# Fitting a minibinder to a helical face of a CdiA toxin domain

How does a small protein grip a surface built largely from small and polar side chains? That is the problem posed by this site on a bacterial CdiA toxin EC869-like domain-containing protein. Two helices and a short loop present alanines, serines and glutamines, with a few larger or charged residues among them.

Target sequence: MIDRFENGLATSIKSIDLDAATYQSGSTLTRTLNGYVDKVAGFQGRTWAGVRIRGQDITGRALDLAIPHSGSAAQQAIISQTVKYGASRGVTVNVIPFP

Starting binder, 79 residues: SSAEENARQVGKALLEFQDIIEANPEKYNAKAAKTRAERRALAREAAKDFIAFLKEKGIDYEGPEEDLVDVFEFIFEQQ

Backbone model:
């Protein structure tokens, strides 16, 4: 689901807790993150909050991943794979640390 | 913590190493791997090469090799 649309840029925002038990499985984390990329890549427009977005209005696509800490080295490797995968699908993946 | 910095360095280095994989398709030929065992053997080769790549950058990988094998198996499944 797109959370922000500004100046043609469609952005999905996801918060990821790398300490969660489910993300101790590398395959689960990979499928989750790549799935977020796929949903942004496939977004073709929607009406919400009185605003209509058409596919032709989309000039860029982003996934903002809010990740408060680094997790394991393997989890960071998975996140980097997601960045590369996103680029191949036309989606800019931004990893955003927060306190 | 130094463990957290190490993890961040590994993540950044993987982004660079994926470019090396893409530039060397004959060495990392995932399409020729027809069984999971063959895919994991290729992934283990990539994992060992990545650990060596990290060492060249002054980064010691401190986790199990198997965690990286899992990462490269997933990367190769997408090709």
């Amino acid at each position: 689901m797109i959370d922000r649309f500004e100046n043609g840029l469609a952005t999905s925002i996801k918060s990821i807790d790398l300490d969660a038990a489910t993300y101790q499985s590398g395959s689960t984390l990979t499928r989750t993150l790549n799935g977020y990329v796929d949903k942004v890549a496939g977004f073709q427009g929607r009406t919400w909050a009185g605003v209509r977005i058409r596919g032709q209005d989309i000039t860029g696509r982003a996934l903002d991943l809010a990740i408060p800490h680094s997790g394991s080295a393997a989890q960071q490797a998975i996140i980097s794979q997601t960045v590369k995968y996103g680029a191949s699908r036309g989606v800019t993946v931004n990893v955003i640390p927060f306190p | 913590s130094s463990a957290e910095e190490n993890a961040r360095q590994v993540g950044k280095a993987l982004l660079e190493f994926q470019d090396i994989i893409e530039a060397n398709p004959e060495k990392y030929n995932a399409k020729a791997a027809k069984t999971r065992a063959e895919r994991r053997a290729l992934a283990r080769e990539a994992a060992k090469d990545f650990i060596a790549f990290l060492k060249e950058k002054g980064i010691d990988y401190e986790g199990p090799e198997e965690d990286l094998v899992d990462v490269f198996e997933f990367i190769f499944e997408q090709q």

The binder meets the site mainly through its first and third helices. Each round makes one mutation in the baseline, the best design so far. All structures and effects described here are model predictions, untested by experiment.

## Round 1: Position 71

Problem: What does p.Val71Ala do in the binder's third helix?

Solution: Predicted binding is reduced, and the baseline stays. Valine rests against target Ala77 and Ile78, while the alanine variant has no reliable placement. Removing two methyl groups probably leaves this nonpolar patch poorly covered.

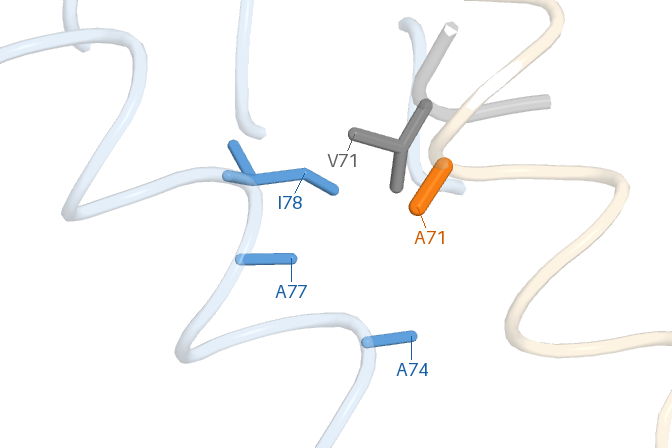
The p.Val71Ala mutation near target Ala74, Ala77 and Ile78, with the old side chain gray, the new one orange and target residues blue. Each close-up shows one of several predicted models, with close polar atoms joined by dashes; the text goes by what most predictions agree on, which may be fewer bonds.

## Round 2: Position 18

Problem: How does p.Gln18Lys fare in the first helix?

Solution: It brings a predicted loss and is dropped. Glutamine only grazes target Gln81 and Lys84, and with lysine the docking becomes uncertain. A positive charge beside target Lys84 may be unwelcome.

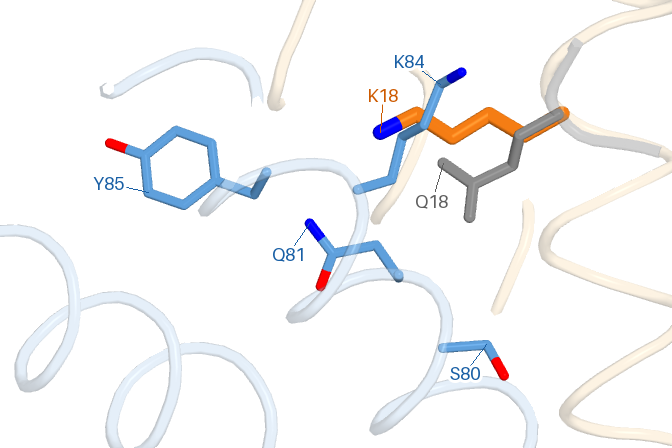
The p.Gln18Lys variant laid onto the earlier pose, with target Ser80, Gln81, Lys84 and Tyr85.

## Round 3: Position 19

Problem: What follows from p.Asp19Gly, one residue along?

Solution: Predicted binding is weaker, so aspartate stays. It forms a salt bridge with target Lys84, which glycine cannot do, and the variant finds no dependable pose. Glycine's flexibility may also loosen the helix.

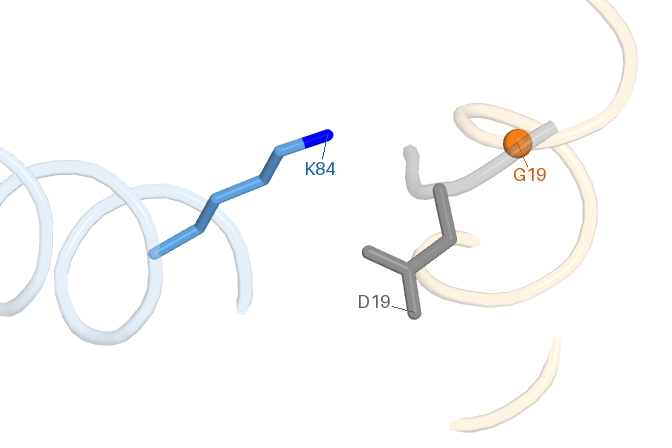
The p.Asp19Gly mutation beside target Lys84.

## Round 4: Position 14

Problem: How does the first helix respond to p.Leu14Phe?

Solution: Predicted binding is about unchanged, and the baseline stands. Leucine lies against target Ala77. The phenylalanine variant cannot be placed with confidence, so contacts do not explain the tie.

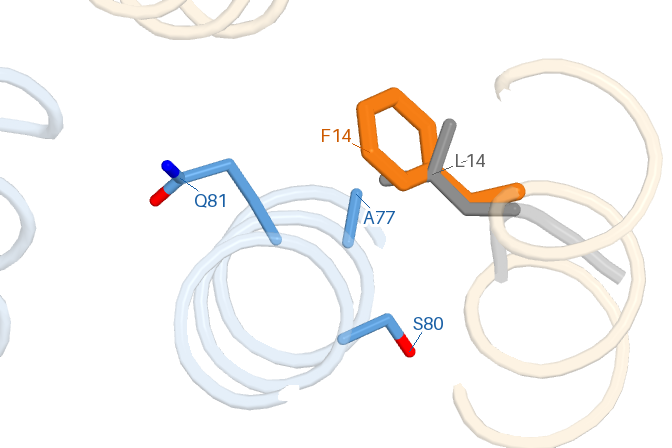
The p.Leu14Phe mutation near target Ala77, Ser80 and Gln81.

## Round 5: Position 18

Problem: What happens with p.Gln18Ile?

Solution: This is a predicted gain, and it becomes the baseline. Where glutamine only brushed target Gln81 and Lys84, isoleucine settles against Lys84. Lysine carries its charge at the end of a hydrocarbon chain, and that chain plausibly suits a nonpolar neighbor.

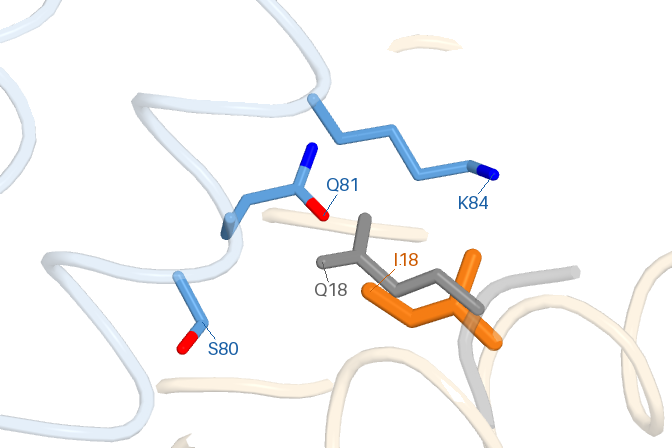
The p.Gln18Ile mutation near target Ser80, Gln81 and Lys84.

## Round 6: Position 71

Problem: What does p.Val71Ala do now that the binder carries Ile18?

Solution: The variant is predicted to bind much worse and is discarded. In this baseline valine leans on target Ile78, and alanine again leaves the pose unresolved. Losses in two backgrounds suggest that the valine's bulk matters.

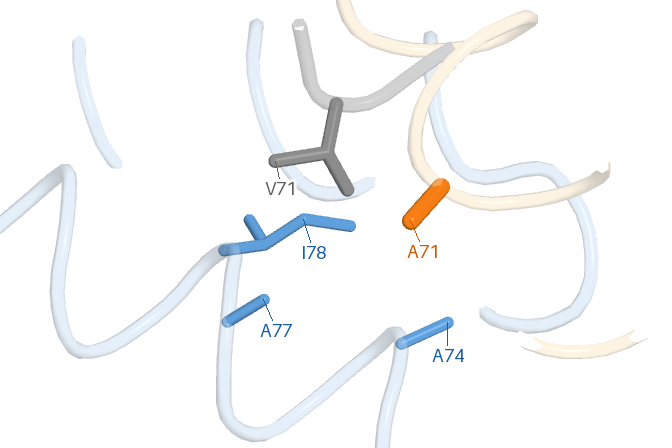
The p.Val71Ala mutation near target Ala74, Ala77 and Ile78.

## Round 7: Position 15

Problem: What is the effect of p.Leu15His in the first helix?

Solution: A large predicted loss keeps leucine in place. Leucine sits against target Ser80, whereas the histidine variant has no trustworthy pose. A flat, polar ring may fit this spot less well than a branched hydrocarbon.

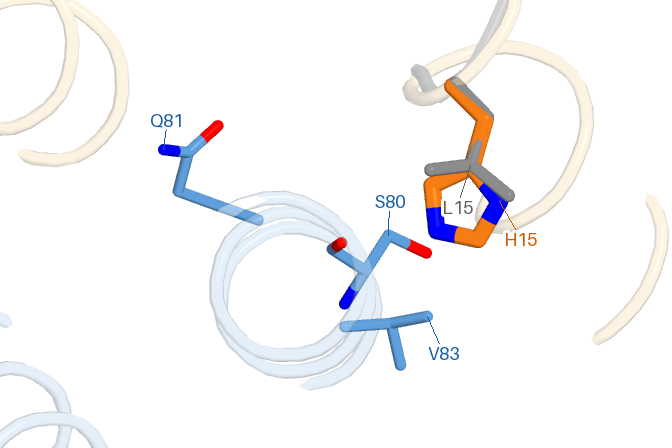
The p.Leu15His variant laid onto the earlier pose, with target Ser80, Gln81 and Val83.

## Round 8: Position 18

Problem: How does p.Ile18Glu compare with the baseline?

Solution: Predicted binding is far weaker, and Ile18 remains. Glutamate might seem a natural partner for target Lys84, but isoleucine's contact gives way to an uncertain pose. With both charges faring poorly here, nonpolar packing looks more useful than charge pairing.

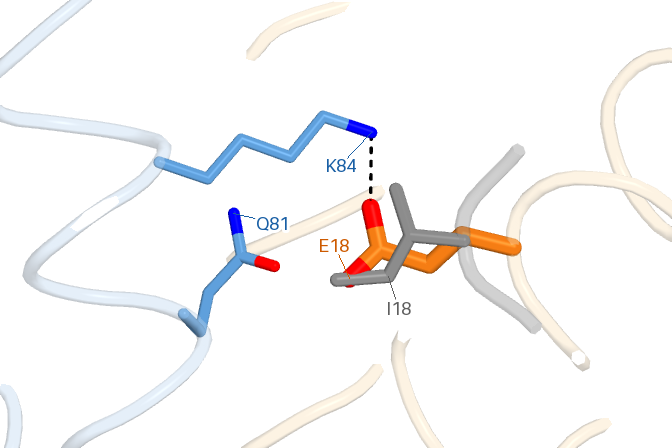
The p.Ile18Glu mutation near target Gln81 and Lys84.

## Round 9: Position 75

Problem: What comes of p.Ile75His in the third helix?

Solution: Predicted binding is greatly improved, and His75 joins the baseline. Isoleucine pressed against target Gln81, which histidine hardly reaches. Meanwhile, binder Leu14 gains contact with target Gln81, and binder Leu15 with target Val83. The benefit may therefore be indirect, with the first helix seating more closely.

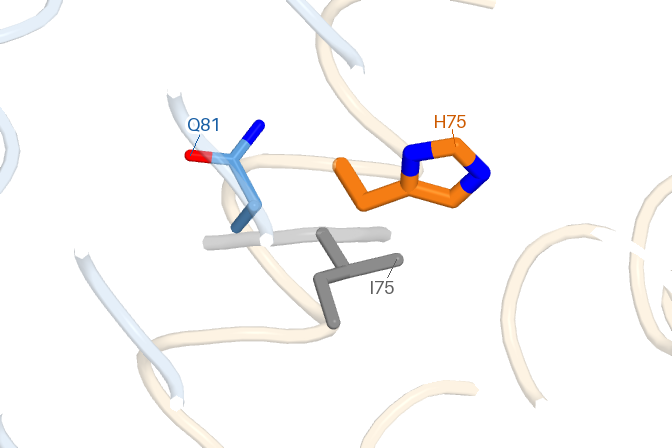
The p.Ile75His mutation beside target Gln81.

## Round 10: Position 8

Problem: What does p.Arg8Pro do early in the first helix?

Solution: The design is predicted to bind far worse and is set aside. Arginine only skims target Ser70 and Gln76, yet the proline variant has no convincing placement. Proline lacks the backbone NH needed for helical hydrogen bonding, so a distorted helix is the likely cause.

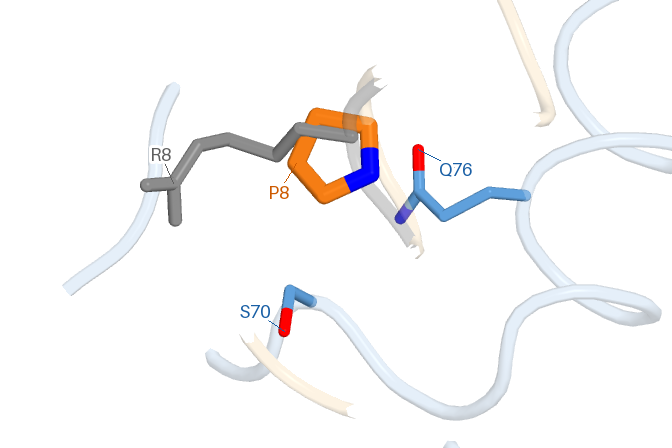
The p.Arg8Pro mutation near target Ser70 and Gln76.

## Round 11: Position 14

Problem: How does p.Leu14Met fare?

Solution: It gives a large predicted gain and is carried forward. Leucine touches target Ala77, Ser80 and Gln81, while methionine keeps only the first two. Elsewhere, binder Asp67 and Asp70 come to rest on target Gly26, with Asp67 hydrogen bonding to its backbone, and binder Ala7 leaves target Ser72. Methionine's flexible, unbranched chain may let the third helix settle into these contacts.

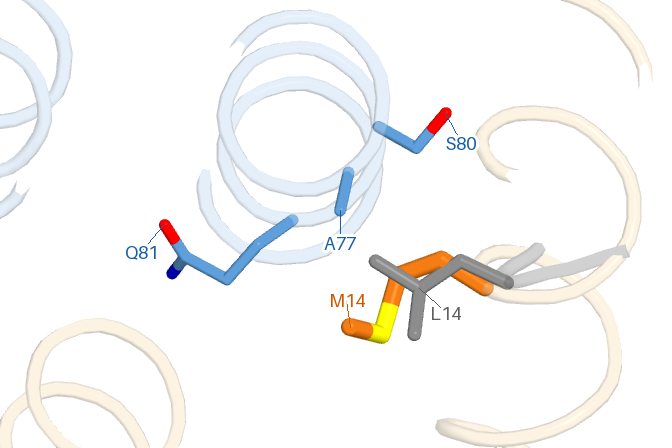
The p.Leu14Met mutation near target Ala77, Ser80 and Gln81.

## Round 12: Position 61

Problem: What happens with p.Tyr61Leu, in a binder loop?

Solution: Predicted binding drops sharply, so tyrosine is retained. Both side chains contact target Ala73, but with leucine, binder Asp67 loses target Ala74. Binder Asp70 also loses target Gly26 and its hydrogen bond to the backbone of target Ser27. The tyrosine ring may help position the nearby third helix.

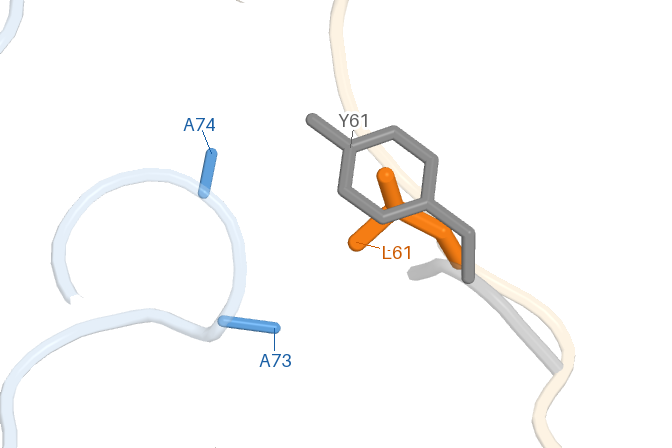
The p.Tyr61Leu mutation near target Ala73 and Ala74.

## Round 13: Position 10

Problem: How does the first helix respond to p.Val10Leu?

Solution: The result is a large predicted loss, and the baseline holds. Valine nestles against target Ala73, while the leucine variant cannot be docked reliably. The longer side chain may crowd a close fit.

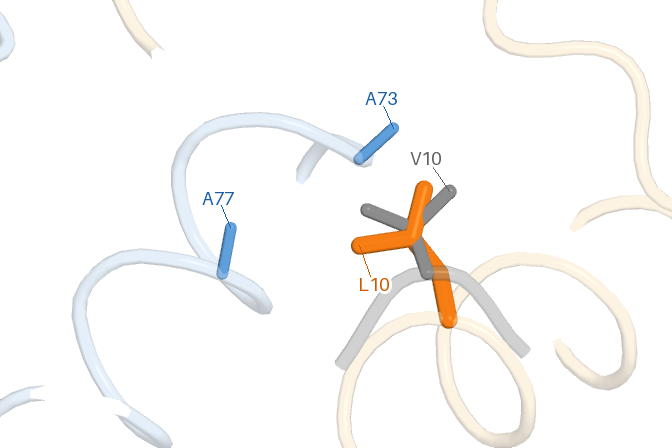
The p.Val10Leu mutation near target Ala73 and Ala77.

## Round 14: Position 18

Problem: What does p.Ile18Gln, a return to the starting residue, do in this baseline?

Solution: Predicted binding is much reduced, and isoleucine stays. Glutamine touches target Gln81 as well as isoleucine's partner, Lys84, but binder Asp70 loses contact with target Gly26. As in round 5, the nonpolar side chain seems the better match, even though glutamine reaches an extra neighbor.

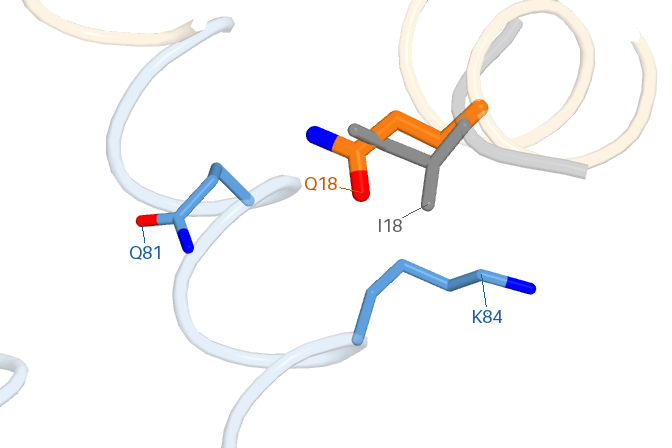
The p.Ile18Gln mutation near target Gln81 and Lys84.

## Round 15: Position 8

Problem: What is the effect of p.Arg8Leu?

Solution: Predicted binding is essentially unchanged, and the mutation is not kept. Arginine's glancing contacts with target Ser70 and Gln76 give way to leucine resting on Ser70, which binder Glu4 now also contacts. This tolerance suggests that round 10 reflects proline's backbone more than the loss of arginine.

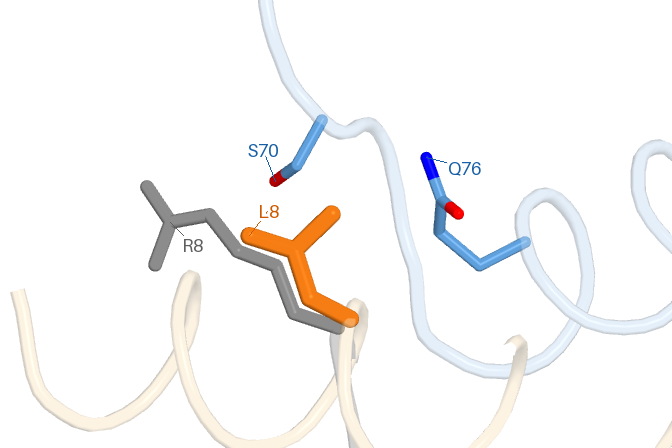
The p.Arg8Leu mutation near target Ser70 and Gln76.

## Round 16: Position 4

Problem: What follows from p.Glu4Asn, near the binder's N-terminus?

Solution: There is no clear predicted gain or loss, so Glu4 remains. Glutamate just brushes target Ser70, whereas asparagine hydrogen bonds to it. Binder Ala7 loses contact with target Ala73, however, which may offset the new bond.

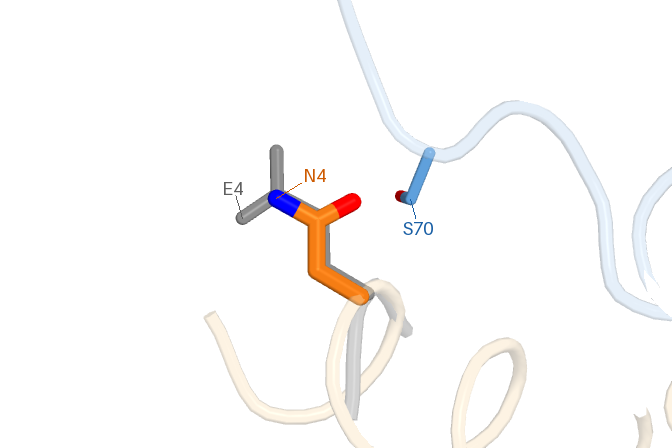
The p.Glu4Asn mutation beside target Ser70.

## Round 17: Position 14

Problem: How does p.Met14Ser compare with the baseline?

Solution: Predicted binding is far weaker, and methionine is kept. Serine still touches target Ala77 but no longer reaches Ser80. Binder Glu4 and Val71 pick up target Ser70 and Ala77, respectively. However, binder Leu15 leaves target Val83, binder Asp19 loses its salt bridge to target Lys84, and binder Asp67 loses its hydrogen bond to target Gly26. A small polar residue probably underfills this central position and shifts the whole interface.

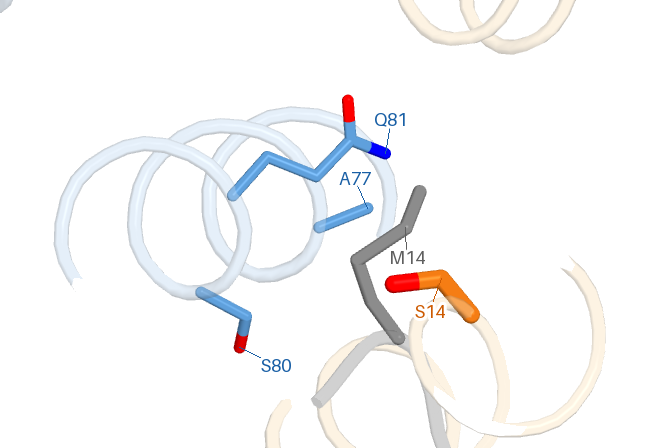
The p.Met14Ser mutation near target Ala77, Ser80 and Gln81.

## Round 18: Position 6

Problem: What does p.Asn6Ser do in the first helix?

Solution: Predicted binding stays about the same, as does the baseline. Asparagine only grazes target Ala73, and serine makes no consistent contact with the target. This position appears to contribute little.

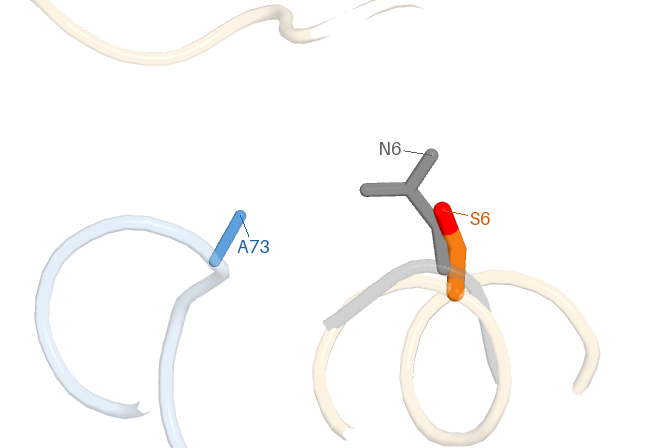
The p.Asn6Ser mutation near target Ala73.

## What this target wants from a binder

The best design is the one from round 11, carrying p.Leu14Met + p.Gln18Ile + p.Ile75His. It is predicted to bind far better than the starting binder, with a confidently modelled interface.

Final sequence: SSAEENARQVGKAMLEFIDIIEANPEKYNAKAAKTRAERRALAREAAKDFIAFLKEKGIDYEGPEEDLVDVFEFHFEQQ

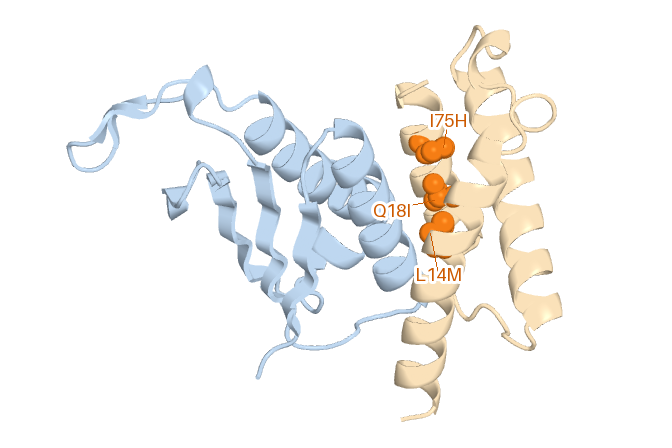
The whole final complex, with the target pale blue, the binder pale orange and side chains that differ from the start as orange spheres.

The predictions favor a nonpolar stripe along the binder's first helix, with each side chain sized to its spot. Compact Val10 suits target Ala73, flexible Met14 covers target Ala77 and Ser80, and Leu15 spans target Ser80, Val83 and Lys84. That lysine is best served by two binder residues: Ile18 for packing and Asp19 for charge.

In the loop and third helix, the predictions favor aromatic Tyr61 at target Ala73, Val71 against target Ile78 and Gln81, and histidine over isoleucine at binder position 75. Binder Asp67 and Asp70 hydrogen bond to the backbone of target Gly26 and Ser27, binder Phe74 lies across target Thr30, Asn34, Gln81 and Tyr85, and binder Glu77 pairs with target Arg31. None of these four binder residues is mutated here, so their importance is inferred from contacts alone.

The predictions argue against proline at binder position 8, leucine at 10 or 61, serine at 14, histidine at 15, charged or polar residues at 18, glycine at 19 and alanine at 71. Positions 4, 6 and 8 otherwise show little response to the substitutions tried. Above all, the predictions favor side chains that appear to let both helices seat together, even when the mutated residue itself touches less of the target.